# Mutating an antibody Fv against SPT4

The target is transcription elongation factor SPT4 from Drosophila melanogaster.

Target sequence: MAFDAIPKDLRGLRACLVCSLVKSFDQFETDGCENCEEFLRMKNNKDNVYDHTSNNFDGIIALTTPTDSWVAKWQRLSRFTRGIYAISVSGTLPQSTLRDMKNRGIVYKSRDRSQR

Starting heavy chain (HC) and light chain (LC), each numbered sequentially: VH: EVQLVESGGGLVQPGGSLRLSCAASGFILNFVIINWVRQAPGKGLEWVGEIQIILDLTTTHYAESVKGRFTISRDDSKNSLYLQMNSLKTEDTAVYYCARESTKVSVVGDRNYYEAPWGQGTTVTVSS VL: DIVMTQTPLSLSVTPGQPASISCKSSQSLVDIDGDTGLNWVLQKPGQSPQRLIYEASNRDSGVPDRFSGSGSGTDFTLKISRVEAEDVGVYYCMQTRTALTFGQGTKLEIK

Co-folded model of the target and the binder:
């Protein structure tokens, strides 16, 4: 089964801090985050890739049909692109990014589940 | 315990073919990097190739010395990998190992992702 | 390909004395996340290889603390503070930043 955003190498994976999509650094720099590019703006911007993704993540689920999975609903992934997603992502978005998201009406909820 | 066990080695003539197996136990062959590494008699370790398995995607890479002659494949039903060796040469004589490369990727329920086991090896002799 | 160069290729050590093995890579082994793709592997006589040290300085489970790894970028060292008879074998440095490559190996013997 082919996914639009499947990583091609297990070395150097990162997870988006907002949607938990897992890809390589190069994939984020080339394609952006398929779910978040409008406000995370990772394409051709290494600094944004560093700032808006984390290499500290745990758990992998595959999302083949985003709208019909109880796992997707539990992880707040129901409207995301098909791909591989982390269950928990640890890291902090820059304050400027949080402010921009708030100004756009985007509700950010941390995906760090390590405390639970 | 996570383990890898190679098999299928033997004596073969130059130009012949042989298929090695690498059976995994204690983990599922997905979200893994497995390397084939060989050691000629009295020599050091030499990388032969890798396979990375990510869901249905399989990515392989090979050392230049074996490219075009060796192929790594998977068999999910047996939780195993194969190294198909064609057009064998005397310089392919070696003990062949499969080894898991540890990664930072954890699959739900996998507590052993950090381990990097090597198999015991299987001997291939290419001789007239 | 990243070329790995080990020195020395052979060591003969009196039991209880220290040993040191150097490994140099042709390119930096530091990845974009700051992790170092350098492992040390020991092959004891008649056995398959086994990992001792990963990411330059972390000991695997069950590896005695007389083994220590250090280094950064392209220069790495494995030290054994007091060599014991069970430490004999061939030590390889191995990079994992790309497709694996190995040093030539260092044979450790007891004098």
């Amino acid at each position: 089964m082919a996914f639009d955003a499947i990583p091609k190498d297990l070395r150097g994976l990162r997870a988006c801090l907002v949607c938990s999509l897992v890809k390589s650094f190069d994939q984020f720099e080339t394609d952006g985050c398929e779910n978040c590019e409008e406000f995370l703006r990772m394409k051709n911007n290494k600094d944004n890739v560093y700032d808006h993704t984390s290499n500290n993540f745990d758990g992998i689920i595959a999302l083949t049909t985003p709208t019909d999975s109880w796992v997707a609903k539990w992880q707040r992934l129901s409207r995301f692109t098909r791909g591989i997603y982390a269950i928990s992502v640890s890291g902090t978005l820059p304050q400027s990014t949080l402010r921009d998201m708030k100004n756009r009406g985007i509700v950010y909820k941390s995906r760090d589940r390590s405390q639970r | 315990e996570v383990q890898l066990v190679e098999s299928g080695g033997g004596l073969v003539q130059p130009g012949g073919s042989l298929r090695l197996s690498c059976a995994a136990s204690g983990f599922i062959l997905n979200f893994v990097i497995i390397n084939w590494v060989r050691q000629a008699p009295g020599k050091g370790l030499e990388w032969v190739g890798e396979i990375q398995i990510i869901l249905d995607l399989t990515t392989t890479h090979y050392a230049e010395s074996v490219k075009g002659r060796f192929t790594i494949s998977r068999d999910d039903s047996k939780n195993s990998l194969y190294l198909q060796m064609n057009s064998l040469k005397t310089e392919d004589t070696a003990v062949y190992y499969c080894a898991r490369e540890s990664t930072k990727v954890s699959v739900v329920g996998d507590r052993n992702y950090y381990e990097a086991p090597w198999g015991q090896g299987t001997t291939v002799t290419v001789s007239s | 390909d990243i070329v790995m160069t080990q020195t020395p290729l052979s060591l003969s050590v009196t039991p209880g004395q220290p040993a040191s093995i150097s490994c140099k890579s042709s390119q930096s082994l530091v990845d974009i996340d700051g992790d170092t793709g350098l492992n040390w592997v020991l092959q004891k006589p008649g056995q398959s290889p086994q990992r001792l040290i990963y990411e330059a300085s972390n000991r695997d489970s069950g590896v005695p603390d007389r083994f220590s790894g250090s280094g950064s970028g392209t220069d790495f060292t494995l030290k054994i503070s007091r060599v014991e008879a069970e430490d004999v074998g061939v030590y390889y440095c191995m990079q994992t930043r790309t497709a694996l490559t190995f040093g030539q190996g260092t044979k450790l013997e007891i004098k």

All structures, and all verdicts on whether binding rises, falls or holds, are computed rather than measured.

## Step 1: Phenylalanine in place of LC Ile32

Problem: Does phenylalanine in place of LC Ile32 affect binding?

Solution: It is not predicted to, so the starting design remains the incumbent. Either CDR-L1 residue rests against target Phe25 and Tyr50 and makes a backbone hydrogen bond to that tyrosine. The patch seems to accept both hydrophobic shapes.

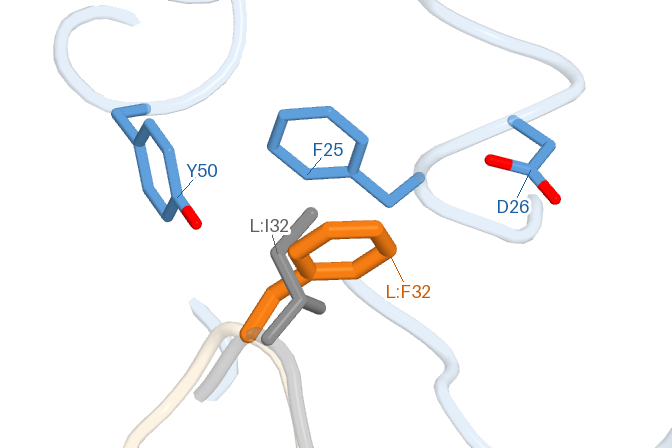
Phenylalanine (orange) in place of LC Ile32 (gray), with target Phe25, Asp26 and Tyr50 in blue. Each close-up shows one of several predicted models, with close polar atoms joined by dashes; only those that persist from model to model count as bonds in the text.

## Step 2: Glutamate in place of HC Asp56

Problem: In brief, what is the expected effect of glutamate in place of HC Asp56?

Solution: It is expected to enhance binding, and is carried forward. In CDR-H2, aspartate only grazes target Met1, while the longer glutamate also brushes Ile6. Such faint contacts do not explain the gain.

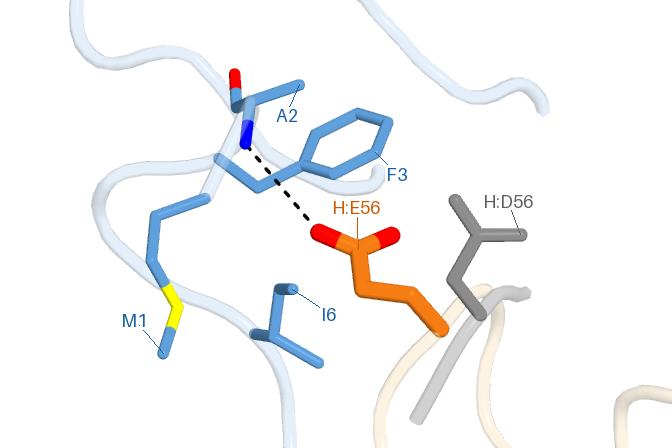
Glutamate in place of HC Asp56, with target Met1, Ala2, Phe3 and Ile6.

## Step 3: Arginine in place of HC Ser106, proline in place of HC Val108

Problem: After these two CDR-H3 mutations, does binding go down?

Solution: No, predicted binding goes up, and both join the incumbent. Serine's hydrogen bonds to target Asp58 and the backbones of Gly59 and Ile60 give way to an arginine salt bridge with Asp58. Valine packs against target Gly59 and Ile87, whereas proline only skims Ile60 and Ile87. The charge pairing may help, but neither mutation can be credited alone.

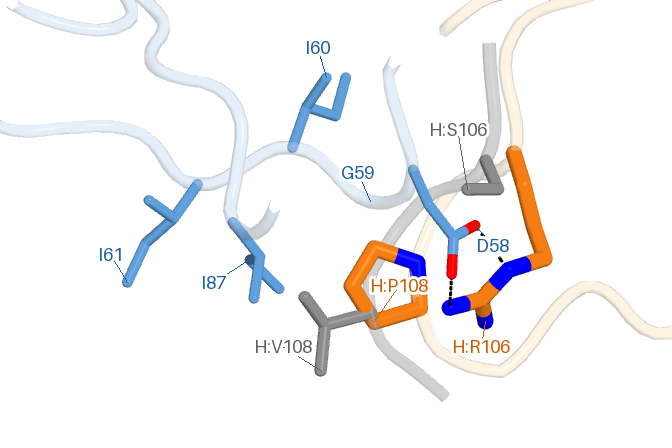
Arginine and proline in place of HC Ser106 and Val108, with target Asp58, Gly59, Ile60 and Ile87.

## Step 4: Glycine in place of HC Leu55

Problem: Would glycine in place of HC Leu55 hurt binding?

Solution: Yes, it is predicted to hurt, and leucine stays. This CDR-H2 side chain nestles against target Phe3, Ile6 and Ile84, while glycine holds no lasting contact. Uncovering that hydrophobic patch is the likely cost.

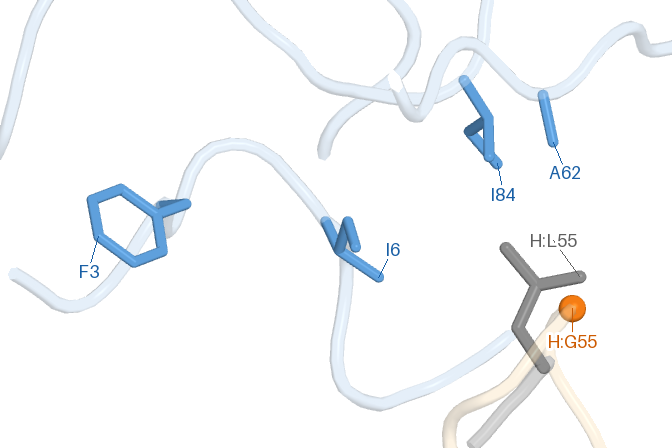
Glycine in place of HC Leu55, with target Phe3, Ile6, Ala62 and Ile84.

## Step 5: Valine in place of LC Ala99

Problem: The variant with valine in place of LC Ala99 binds better than the incumbent. Agree or disagree?

Solution: Disagree; it is modelled as about equal, and alanine stays. Both CDR-L3 residues only just reach target Arg11, so the extra methyl groups seem to add little.

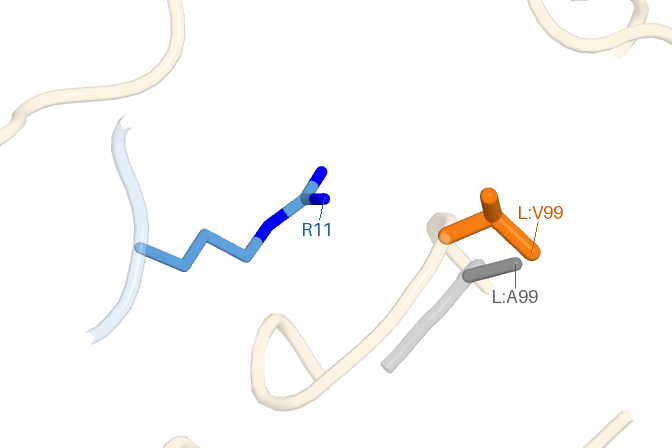
Valine in place of LC Ala99, with target Arg11.

## Step 6: Tyrosine in place of HC Val32

Problem: Does tyrosine in place of HC Val32 alter binding?

Solution: Not appreciably, by prediction, and the incumbent stands. Despite its size, tyrosine makes only the glancing contact with target Leu10 that valine makes from this CDR-H1 position.

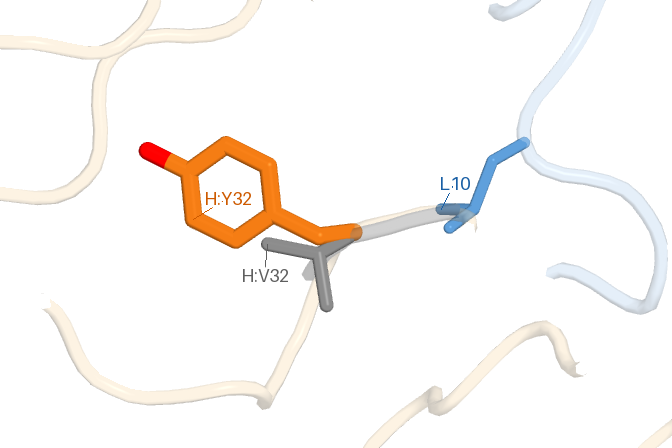
Tyrosine in place of HC Val32, with target Leu10.

## Step 7: Tyrosine in place of HC Ile54

Problem: What effect should we expect from tyrosine in place of HC Ile54?

Solution: It is expected to diminish binding greatly, and is dropped. In CDR-H2, isoleucine lies along the target loop from Ile6 through Leu10. Tyrosine hydrogen-bonds to the backbone of target Pro7 but packs only against Ile6. Its long, flat side chain probably fits this loop poorly.

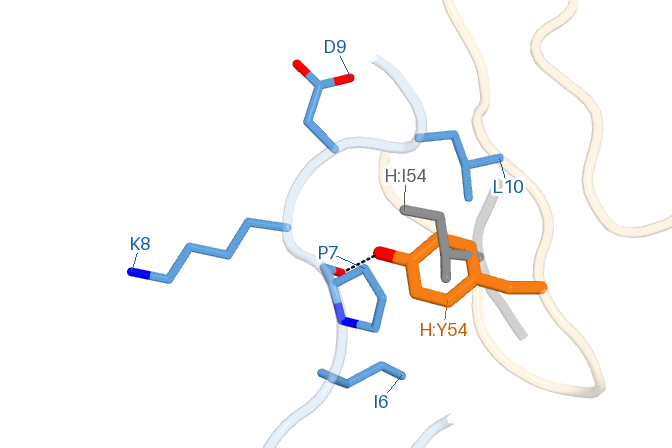
Tyrosine in place of HC Ile54, with target Ile6 through Leu10.

## Step 8: Aspartate in place of HC Ile33

Problem: With aspartate in place of HC Ile33, does binding fall?

Solution: Yes, predicted binding falls sharply, and isoleucine stays. From CDR-H1 it sits against target Leu10 and Arg11. The variant cannot be placed reliably on the target, so its contacts are unknown. Burying a charge beside the leucine may cost more than attraction to the arginine repays.

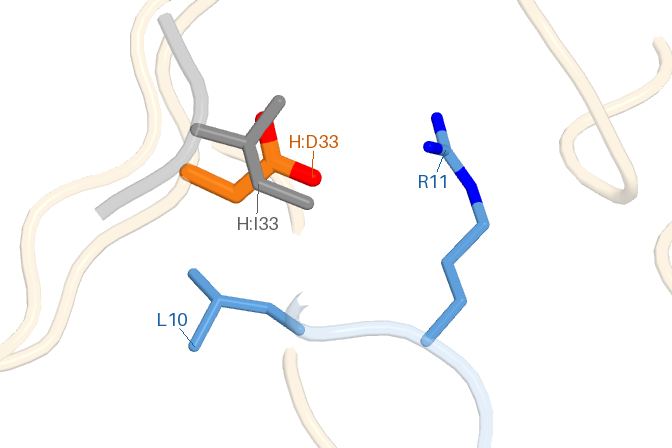
Aspartate in place of HC Ile33, with target Leu10 and Arg11.

## Step 9: Valine in place of LC Thr36

Problem: Would valine in place of LC Thr36 weaken the binder's hold?

Solution: No, it is actually predicted to help, and joins the incumbent. The mutation exchanges a hydroxyl for a methyl in CDR-L1. Neither residue consistently touches the target, so the contacts leave the improvement unexplained.

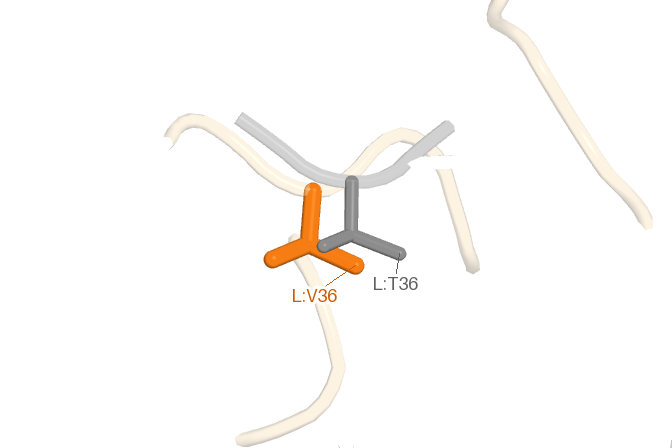
Valine in place of LC Thr36, with no target residue close enough to draw.

## Step 10: Aspartate in place of HC Ile33, tryptophan in place of HC Val107

Problem: This double mutation improves on the incumbent. Agree or disagree?

Solution: Disagree; computed binding is far worse, and neither is kept. In the incumbent, isoleucine meets target Leu10 and Arg11, and the CDR-H3 valine meets target Ile60. The variant yields no trustworthy model of the complex. Aspartate alone has that effect in step 8, so tryptophan's share is unknown.

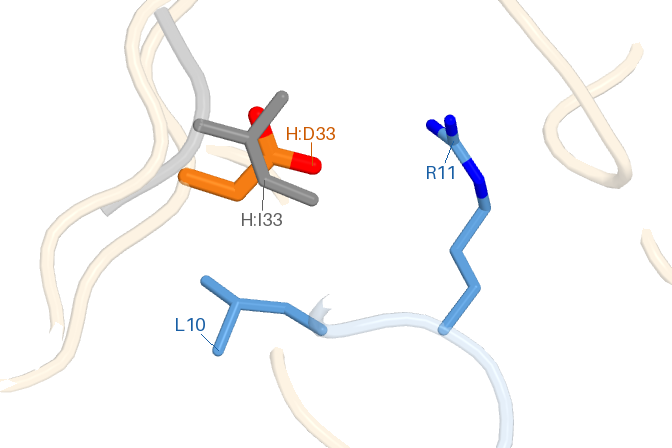
Aspartate in place of HC Ile33, with target Leu10 and Arg11.

## Step 11: Glycine in place of HC Leu55

Problem: Now that LC Val36 is present, does glycine in place of HC Leu55 affect binding?

Solution: It seems to: modelled binding weakens, and leucine stays. Its packing against target Phe3 and Ile84 disappears. As in step 4, HC Val105 picks up target Leu10, apparently without making up the loss.

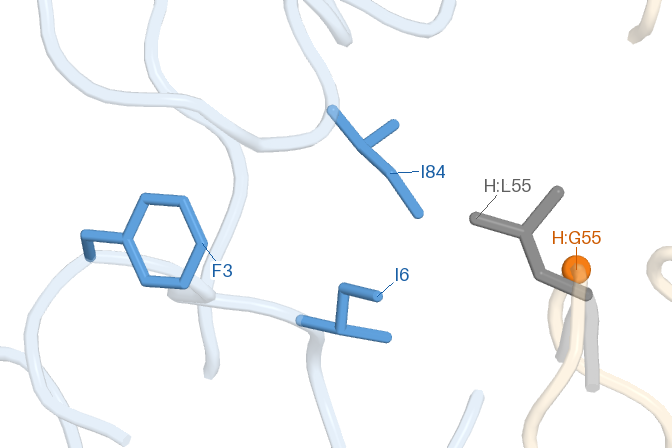
Glycine in place of HC Leu55, with target Phe3, Ile6 and Ile84.

## Step 12: Asparagine in place of HC Arg106

Problem: Briefly, what should asparagine in place of HC Arg106 do to binding?

Solution: It is expected to have little effect, and arginine stays. A salt bridge with target Asp58 and a backbone hydrogen bond with Ile60 give way to a hydrogen bond with Asp58. A neutral polar partner appears sufficient.

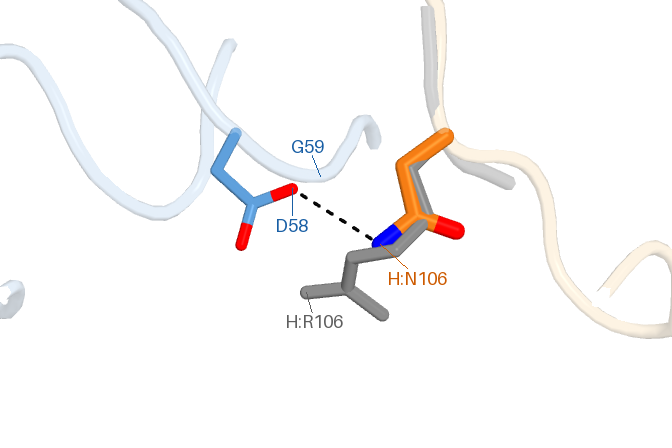
Asparagine in place of HC Arg106, with target Asp58 and Gly59.

## Step 13: Proline in place of LC Ala99

Problem: Does binding drop with proline in place of LC Ala99?

Solution: No, it is predicted to stay level, and the incumbent stands. Proline, like alanine and valine, merely brushes target Arg11, which suggests a tolerant position at the edge of the interface.

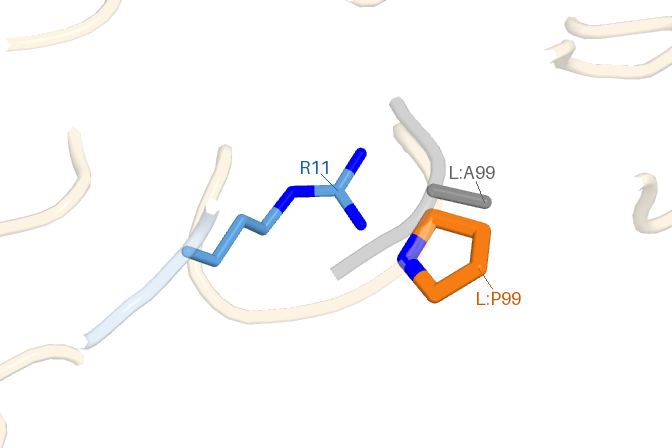
Proline in place of LC Ala99, with target Arg11.

## Step 14: Isoleucine in place of HC Arg106

Problem: Would isoleucine in place of HC Arg106 harm binding?

Solution: Yes, that is the prediction, so arginine remains. The salt bridge with target Asp58 and the backbone bond with Ile60 vanish, leaving faint contact with those residues and Gly59. Unlike arginine or asparagine, isoleucine has no side-chain donor for the carboxylate, a plausible reason for the loss.

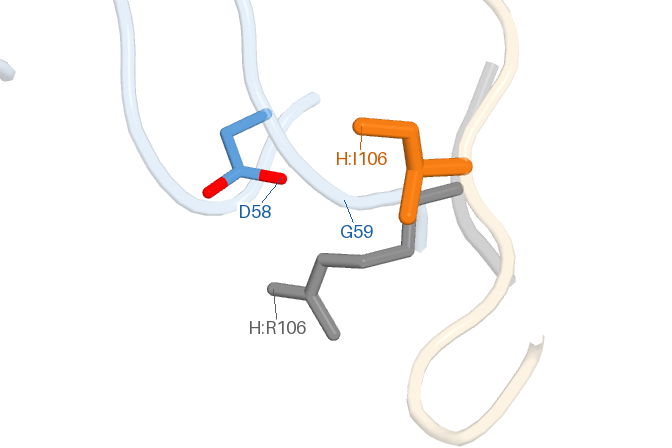
Isoleucine in place of HC Arg106, with target Asp58 and Gly59.

## Step 15: Threonine in place of HC Ile28, phenylalanine in place of HC Gln52

Problem: Together, these mutations make a better binder. Agree or disagree?

Solution: Disagree; predicted binding is worse, and both are dropped. Neither residue at HC 28, in CDR-H1, keeps contact with the target. In CDR-H2, glutamine hydrogen-bonds to target Asp9 and the Leu10 backbone, whereas phenylalanine simply lies against Asp9, Leu10 and Arg11. The missing bonds are a likely cause, though the mutations are not tested separately.

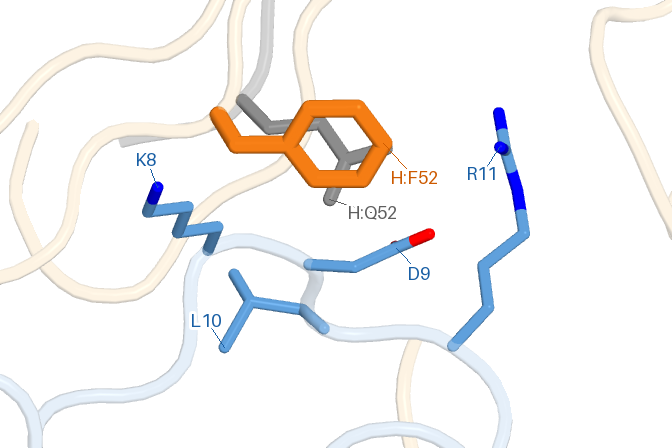
Phenylalanine in place of HC Gln52, with target Lys8 through Arg11.

## Step 16: Glutamine in place of HC Phe31, leucine in place of HC Val107

Problem: Does this pair of mutations change binding?

Solution: Apparently so: computed binding weakens, and the incumbent stands. In CDR-H1, phenylalanine covers target Ile60 and Ile84, while glutamine retains only Ile60. Leucine gives up valine's packing against target Ile60 and just grazes Gly59. Both mutations reduce hydrophobic contact at their own positions, so either could contribute.

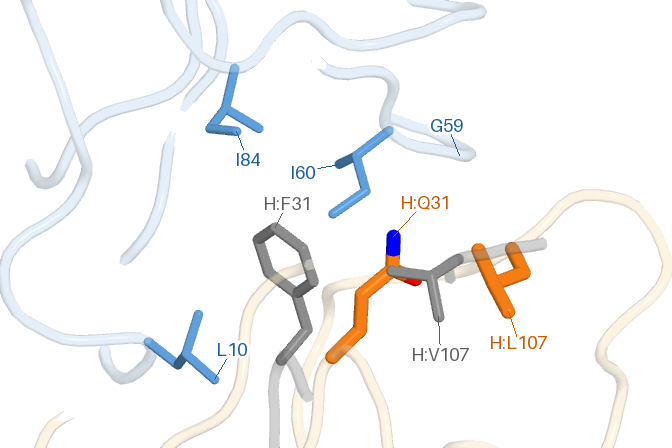
Glutamine and leucine in place of HC Phe31 and Val107, with target Leu10, Gly59, Ile60 and Ile84.

## Step 17: Lysine in place of HC Gln52, serine in place of LC Asp33

Problem: What is the expected effect of making both mutations?

Solution: Binding is expected to diminish greatly, and neither is kept. Lysine trades glutamine's hydrogen bonds for a salt bridge with target Asp9, but brings its positive charge near target Arg11. In CDR-L1, serine loses aspartate's salt bridge with target Arg14, though it forms backbone-mediated hydrogen bonds with Leu13, Arg14 and Asn55. Repulsion and the lost bridge may both matter.

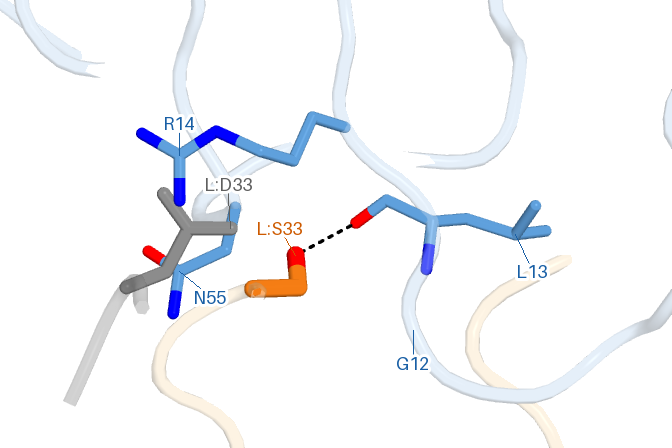
Serine in place of LC Asp33, the old binder laid onto the new pose, with target Gly12, Leu13, Arg14 and Asn55.

## Step 18: Proline in place of LC Asp35, aspartate in place of LC Thr98

Problem: After these two mutations, does binding decline?

Solution: No, it stays about level in the prediction, and the incumbent is retained. In CDR-L1, proline forfeits aspartate's hydrogen bond to target Asn55. In CDR-L3, where threonine hardly reaches target Arg11, the new aspartate bonds to it through its own backbone. The changes may offset each other, or each may matter little.

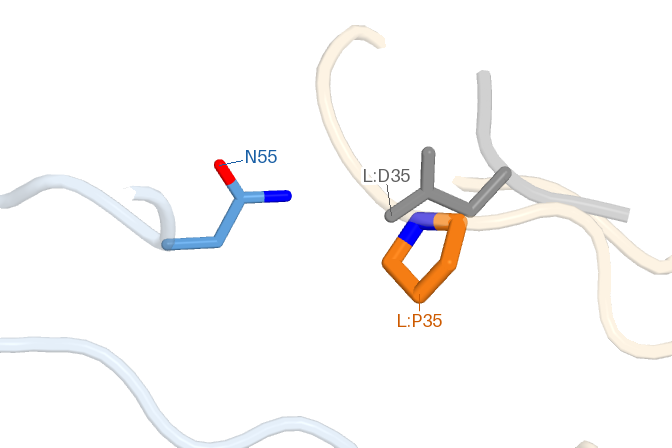
Proline in place of LC Asp35, with target Asn55.

## The final design

The best design carries glutamate in place of HC Asp56, arginine in place of HC Ser106, proline in place of HC Val108 and valine in place of LC Thr36. It is predicted to bind far better than the start, with moderate confidence in the modelled interface.

Final sequences: VH: EVQLVESGGGLVQPGGSLRLSCAASGFILNFVIINWVRQAPGKGLEWVGEIQIILELTTTHYAESVKGRFTISRDDSKNSLYLQMNSLKTEDTAVYYCARESTKVRVPGDRNYYEAPWGQGTTVTVSS VL: DIVMTQTPLSLSVTPGQPASISCKSSQSLVDIDGDVGLNWVLQKPGQSPQRLIYEASNRDSGVPDRFSGSGSGTDFTLKISRVEAEDVGVYYCMQTRTALTFGQGTKLEIK

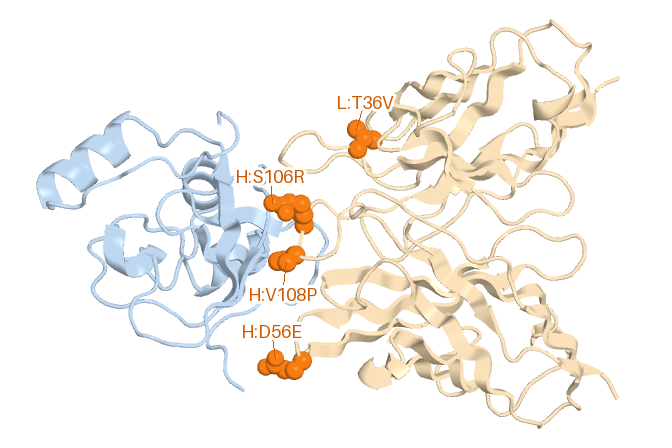
The final complex, with the target pale blue, the binder pale orange and the mutated side chains as orange spheres.

## What SPT4 wants from a binder

The predictions favor hydrophobic side chains along the target's N-terminal loop: HC Ile33 against Leu10 and Arg11, HC Ile54 against Pro7, Lys8 and Leu10, and HC Leu55 between Phe3 and the strand residue Ile84. HC Phe31, Val105 and Val107 cover target Ile60, and either isoleucine or phenylalanine at LC 32 suits target Phe25 and Tyr50.

The favored designs also give the target's charges suitable partners. HC Glu50 and Glu101 pair with target Arg11, although neither is varied here, and LC Asp33 pairs with target Arg14. HC Gln52 hydrogen-bonds to target Asp9, while a donor such as arginine or asparagine at HC 106 serves target Asp58.

The predictions argue against aspartate at HC 33, tyrosine at HC 54, glycine at HC 55 and isoleucine at HC 106. Replacing HC Phe31, HC Gln52, HC Val107 or LC Asp33 also looks risky, though that evidence comes only from paired mutations. Added bulk at HC 32 or LC 99 brings no predicted benefit, yet conservative mutations at HC 56 and LC 36 do, so positions with little direct contact remain worth exploring.